# Antibody Fv variants against PTS sugar transporter subunit IIA

The surface this Fv covered on PTS sugar transporter subunit IIA was mostly helical, with lysines and arginines beside a hydrophobic patch and a few acidic residues. All structures and binding outcomes here were computed, and none was measured.

Target: MNEILTKDSIILNANITSKDECFNFLVKKAIDLNIATDHDELYKSFWIREKEMSTGFTDGIAIPHAKSSCILRPAIIFIKNNTGIQWESLDGKLVNIIISIIVPQNSENDLHLRLLSKLAKKLMDENFRAQISFSNSVNDIYQELSIVLINT

Starting Fv: VH: EVQLVESGGGLVQPGRSLRLSCTASGFYFKDFDIDWVRQAPGKGLEWVAEIKQEDGELHTEYAESVKGRFTISRDDSKSIVYLQMNSLRTEDTALYYCTRFNFSIGPGTPISGIDVWGKGTTVTVSS VL: DIQMTQSPSSVSASVGDRVTITCRASQSISSYLNWYQQKPGKAPKLLIYKASLLQSGVPSRFSGSGSGTDFTLTISSLQPEDFASYFCQQFKSGVKTFGGGTKVEME

Co-folded model of the target and the binder:
């Protein structure tokens, strides 16, 4: 478990048009990065979680997440999209920033909850949100997201 | 099942000390803000103290009314949070709740607030 | 510390009434404000978080609004189970200050 976050998992200037397309994009990225092994299983896992309750947060951010046996290691995948995606967010706003958390099925029950909690807490920080919203630098976003992982 | 259970309350004279304990179960309490909130008889809620881990470091905060007299700490091996209360005053008389402040978008409803309250433990400071 | 001024301290109302409770922060807290309901002899429960978002299981007659320093909790049509005390809490800073509370009583 060397890296929950890598620069290769930070995607800027994406042109995703729907939540479903976003899940397919996330799944393809996870397979290409050797984070997961099964397209259909991971895709279904994203939808199972999404149907329980929308993962759209507030202020243009969504946090789609999944726990599955096909996931080989914990990972964060970040996408900044050029346009807004309908995600049924809590505040009714379109989503252009996607921060996805995926963990293996046999990980501690706490791990994805811990990562989600740390991320949600960090999203209350206006400087953090400004950095991920305005930056076009993979390095800068990597550094800001890495703070979420301290003591993970 | 997520629970917080307080203990250690009692009757004590002004100027004395008490230590409250809060035992956490059903969650990894280190990742949450754990707060003591008190309520004097017939009065409102007063936030007292907090212990949390932020950016790899342990942080504590105190209400001005208790700063210098109360100390919050934790024992990770036992999943217990303590509130050491020194130099107690009659105005410290209250029901003391241990609480969990949750920042989550995990399974279930997203939340940013106190989602777990203990039953509370009563502290009476009287001569 | 950020001080929270809540008003009124009490209100007498009848079932079906619209009840409005306000909370004012001593400095901007953006939208980082929660509302709690407390019934006699019980621990409080979260009603509204982040100024306007309803907690799961909370009836839609409850609503919250505001940003910055001025916040409002509204009960659009008071029900018998809504006679309780209500508290705001800011969580912008590590010192998570409560307002003084508002007791909603039967007229």

HC and LC mark the binder's heavy and light chains, each numbered sequentially; unprefixed residues are the target's. Each mutant was made from and compared with the incumbent, the best design so far.

## HC Pro110Ser and LC Tyr32Arg

HC Pro110 had no consistent partner, while LC Tyr32 lay against Met124 and hydrogen-bonded to its backbone and to Arg129. After these substitutions, the Fv was predicted to bind more loosely. No reliable pose emerged, though an arginine near Arg129 might be repelled.

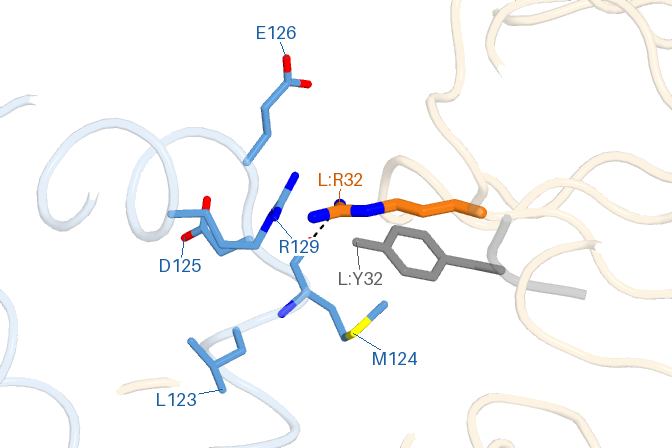
LC Tyr32Arg near Met124 and Arg129, with the old side chain gray, the new one orange and target residues blue. In every panel, a dashed line is a polar contact in that particular model; the discussion ignores those that don't recur across predictions.

## HC Phe103Arg

HC Phe103 rested on Ala120, Lys121 and Met124 and made a backbone hydrogen bond to Ser117. With arginine there, expected affinity decreased. The pose was uncertain, but a charged group probably suited this nonpolar seat poorly.

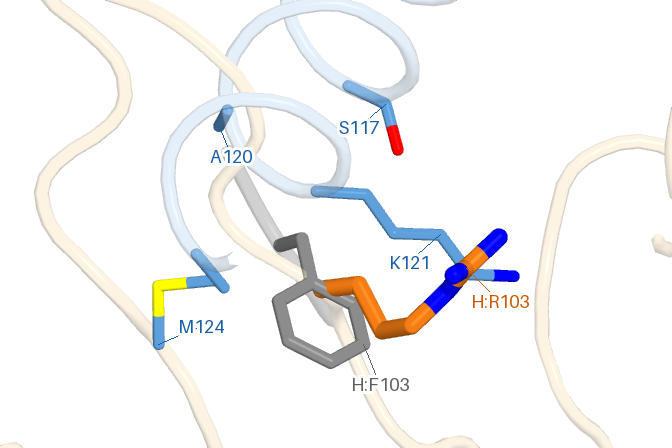
HC Phe103Arg overlaid on the earlier pose, beside Ala120, Lys121 and Met124.

## HC Asp31Trp

HC Asp31 formed a salt bridge with Arg114. The tryptophan mutant was modelled as binding more weakly than the incumbent. It could not be placed confidently; losing the charge pair was a plausible cause.

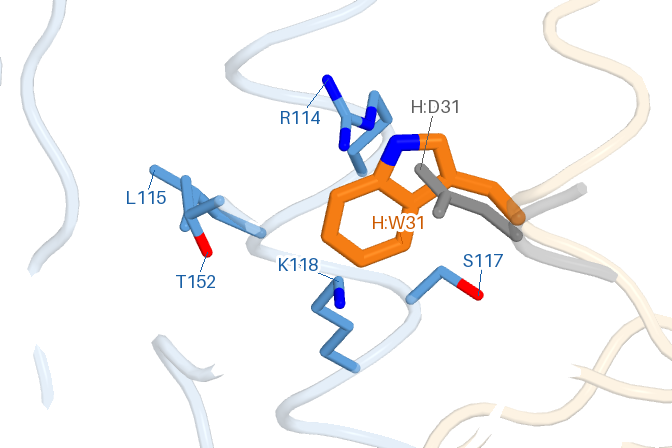
HC Asp31Trp overlaid on the earlier pose, near Arg114 and Lys118.

## HC Gly56Ser

HC Gly56 made a backbone hydrogen bond to Asn151. After the change to serine, predicted binding loosened. The new contacts were unresolved, but the loop may need a backbone shape that glycine adopts more easily.

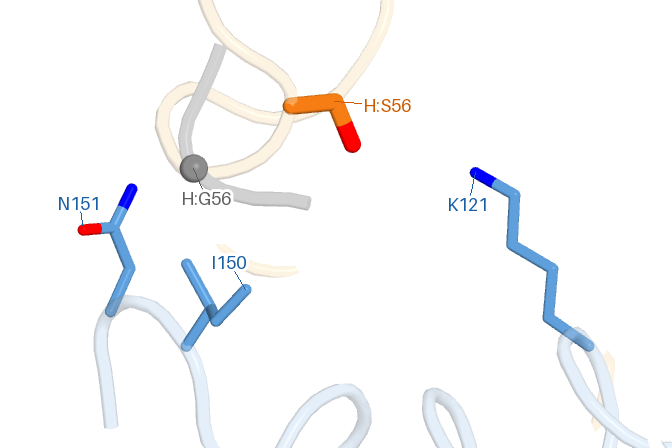
HC Gly56Ser overlaid on the earlier pose, near Ile150 and Asn151.

## LC Tyr32Ala and LC Lys50Thr

LC Tyr32 engaged Met124 and Arg129, while LC Lys50 hydrogen-bonded to Thr58 and paired with Asp59. With both shortened, computed affinity fell. No dependable pose resulted, though the replacements presumably lacked the reach for those partners.

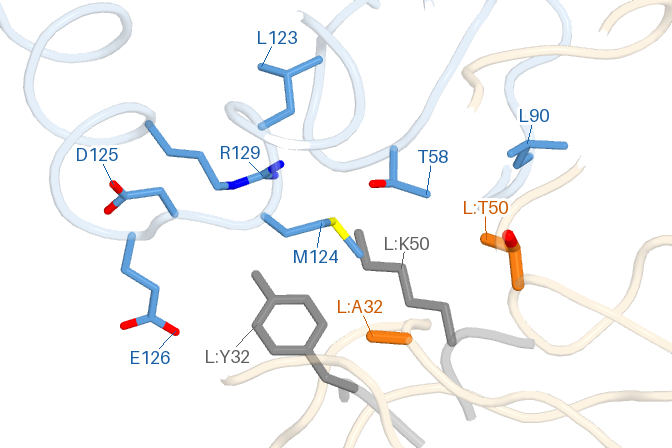
LC Tyr32Ala and LC Lys50Thr, with Thr58, Met124 and Arg129.

## HC Asp31Trp and LC Tyr49Val

HC Asp31 paired with Arg114, and framework residue LC Tyr49 grazed Leu90. This mutant was predicted to bind more weakly than the incumbent, still the starting Fv. Its placement was unclear. HC Asp31Trp had already hurt alone, so the valine's effect remained unknown.

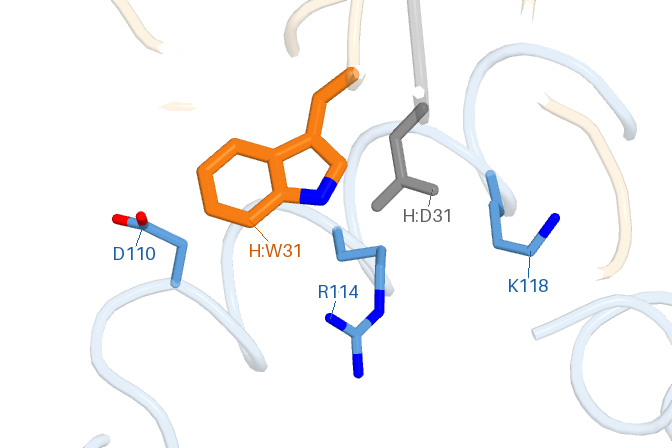
HC Asp31Trp near Asp110, Arg114 and Lys118.

## HC Asn102Tyr and HC Ser112Ala

HC Asn102 brushed Ser117, and HC Ser112 brushed Met124. After both substitutions, the Fv was expected to bind tighter and became the incumbent. Both contacts stayed light, while HC Asp31 gained a salt bridge to Lys118 and LC Phe91 lost its packing against Met124. The benefit may have been indirect, and neither substitution was isolated.

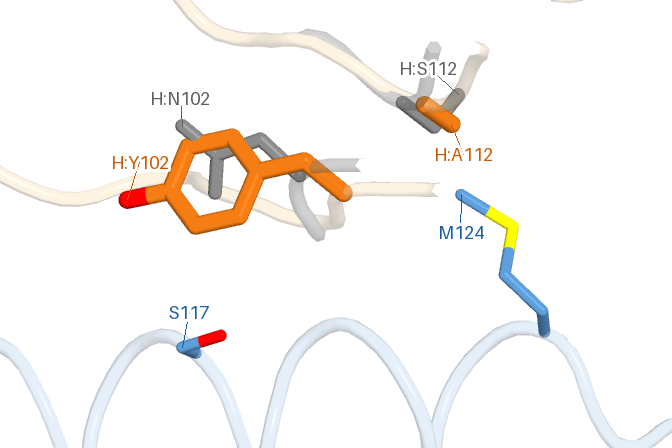
HC Asn102Tyr and HC Ser112Ala, with Ser117 and Met124.

## HC Phe32Asp and HC Thr109Ser

HC Phe32 had no stable target contact, and HC Thr109 only skimmed Met53. With this pair, predicted affinity rose sharply, and both were carried forward. HC Asp32 grazed Ser117, and HC Ser109 still skimmed Met53. Elsewhere, HC Tyr102 settled onto Ser117 and LC Ser30 hydrogen-bonded to Glu126, suggesting better seating of the loops.

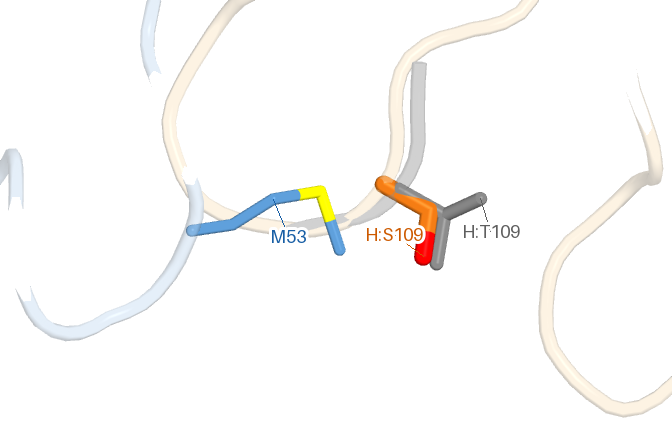
HC Thr109Ser beside Met53.

## HC Gln53Tyr and HC Ser109Thr

HC Gln53 made a backbone hydrogen bond to Lys121, and HC Ser109 lightly touched Met53. This mutant was modelled as binding about as strongly as the incumbent, which stayed. Tyrosine kept the backbone bond, and threonine had no regular partner. Unless their effects cancelled, neither mattered much.

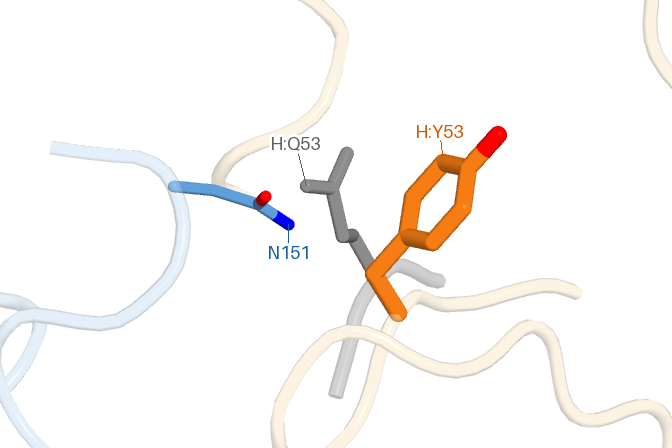
HC Gln53Tyr beside Asn151.

## HC Asp33Thr and HC Pro110Ala

HC Asp33 formed a salt bridge with Lys121, and HC Pro110 now lay against Met53 and Leu90. After these substitutions, predicted binding was far looser. Threonine scarcely reached Lys121, and alanine met Phe57 instead. HC Ala112 gained packing against Met124, but LC Lys50 lost it, and HC Tyr102 eased off Ser117. Both the missing charge and a floppier loop could have contributed.

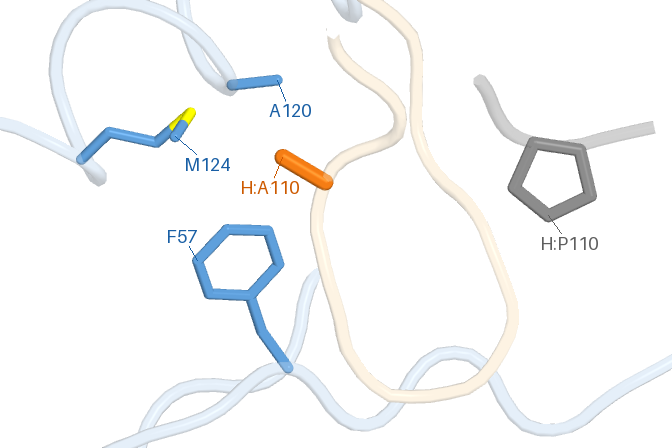
HC Pro110Ala near Phe57, Ala120 and Met124, with the old binder overlaid on the new pose.

## HC Asp32Ala

HC Asp32 had only a glancing contact with Ser117. With alanine there, expected affinity increased, giving a new incumbent. Alanine made no lasting target contact, but HC Ile105 gained packing against Leu116. The acid was evidently unnecessary; a small, neutral residue perhaps let neighbouring loops fit better.

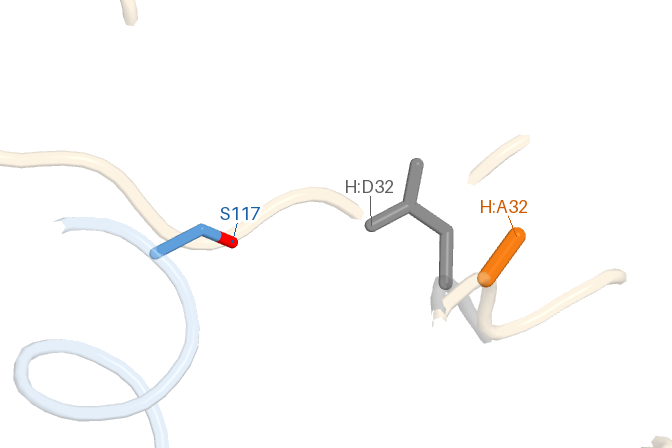
HC Asp32Ala near Ser117.

## HC Tyr28Ser and HC Asp55Leu

HC Tyr28 leaned on Arg114, while HC Asp55 paired with Lys122 and touched Ile147. This mutant was computed to bind far more weakly than the incumbent. Serine still met Arg114, but leucine lay against Ile150, with no salt bridge. HC Gln53 also lost its bond to Lys121, and HC Tyr102 its packing against Ser117. Lost charge and lost aromatic surface may have shared the blame.

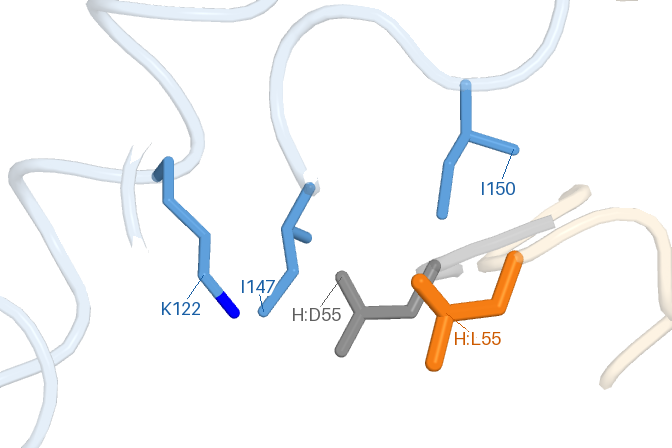
HC Asp55Leu among Lys122, Ile147 and Ile150.

## HC Gln53Tyr and HC Tyr102Asp

HC Gln53 had its backbone bond to Lys121, and HC Tyr102 rested on Ser117. After both changes, the Fv was predicted to bind much more loosely. The backbone bond survived, but aspartate hardly reached Ser117, and LC Lys50 came off Met124. The earlier tolerance of HC Gln53Tyr hinted that trading the ring for an acid was costly, though this was not tested alone.

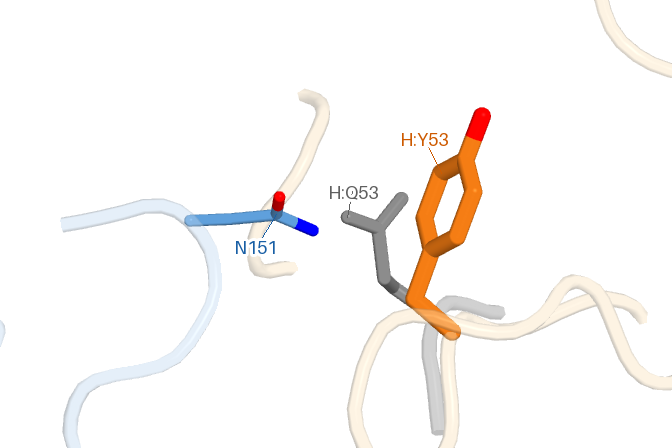
HC Gln53Tyr near Asn151.

## HC Tyr28Trp and LC Tyr32Ala

HC Tyr28 contacted Arg114; LC Tyr32 covered Met124 and Glu126, hydrogen-bonding to the Met124 backbone and Arg129. With these substitutions, modelled affinity dropped. Tryptophan spread across Asn109, Asp110 and Arg114, whereas alanine held no steady contact. Any benefit from the larger ring apparently failed to offset that loss.

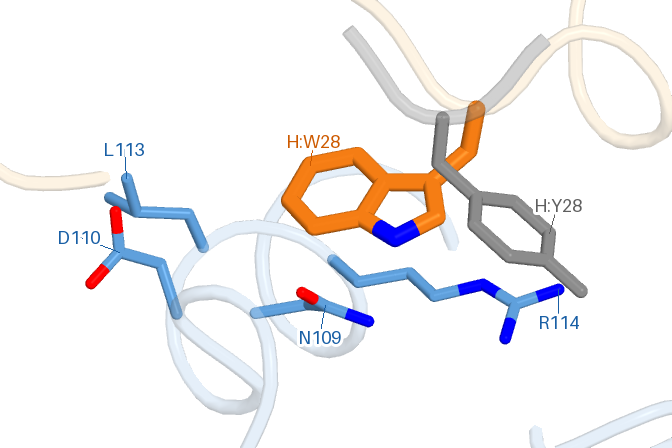
HC Tyr28Trp with Asn109, Asp110 and Arg114.

## HC Tyr28Ile and HC Gln53Tyr

HC Tyr28 lay against Arg114, and HC Gln53 made its backbone bond to Lys121. This mutant was expected to bind more weakly than the incumbent. Both contacts persisted, so they did not explain the result. A flat ring may suit arginine better than a branched chain does.

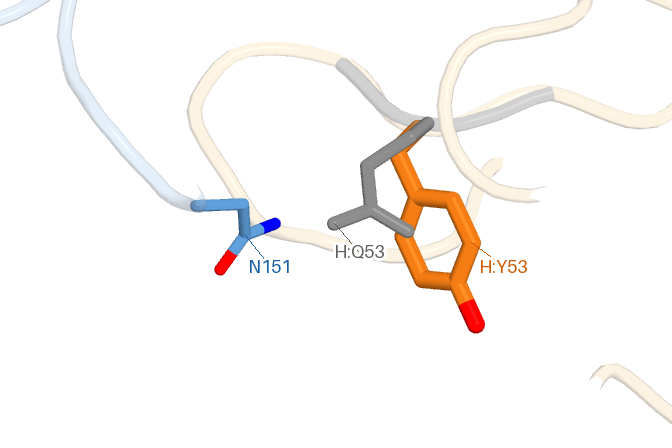
HC Gln53Tyr shown with Asn151.

## The best design and what this target wants

The best design carried HC Phe32Ala, HC Asn102Tyr, HC Thr109Ser and HC Ser112Ala. It had a confidently modelled interface and was predicted to bind far better than the starting Fv.

Final Fv: VH: EVQLVESGGGLVQPGRSLRLSCTASGFYFKDADIDWVRQAPGKGLEWVAEIKQEDGELHTEYAESVKGRFTISRDDSKSIVYLQMNSLRTEDTALYYCTRFYFSIGPGSPIAGIDVWGKGTTVTVSS VL: DIQMTQSPSSVSASVGDRVTITCRASQSISSYLNWYQQKPGKAPKLLIYKASLLQSGVPSRFSGSGSGTDFTLTISSLQPEDFASYFCQQFKSGVKTFGGGTKVEME

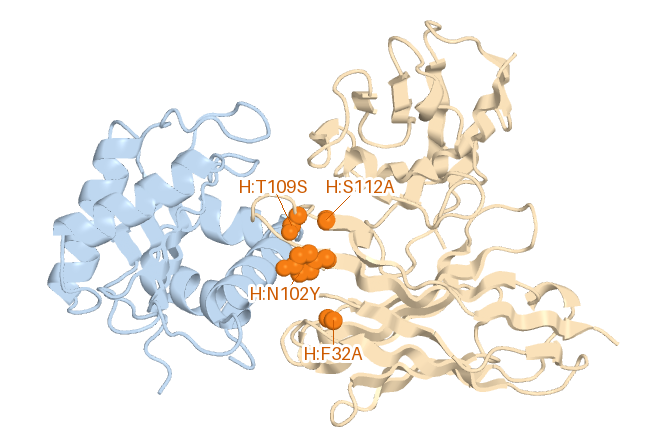
The final complex, with the target pale blue, the binder pale orange and side chains differing from the start as orange spheres.

The predictions favored acids facing the basic helical surface: HC Asp31 for Arg114 and Lys118, HC Asp33 for Lys121, and HC Asp55 for Lys122. Hydrophobic HC Phe103 and HC Ile105 covered the patch around Ala120, while HC Tyr28 and HC Tyr102 supplied rings for Arg114 and Ser117. LC Tyr32 combined packing and hydrogen bonding around Met124, and LC Lys50 and LC Lys92 answered Asp59 and Glu126.

They also favored keeping HC positions 32 and 56 small, with alanine and glycine respectively. They disfavored arginine at HC position 103 and mutants that removed the salt-bridging acids or interface tyrosines, although several of those losses were seen only in paired substitutions.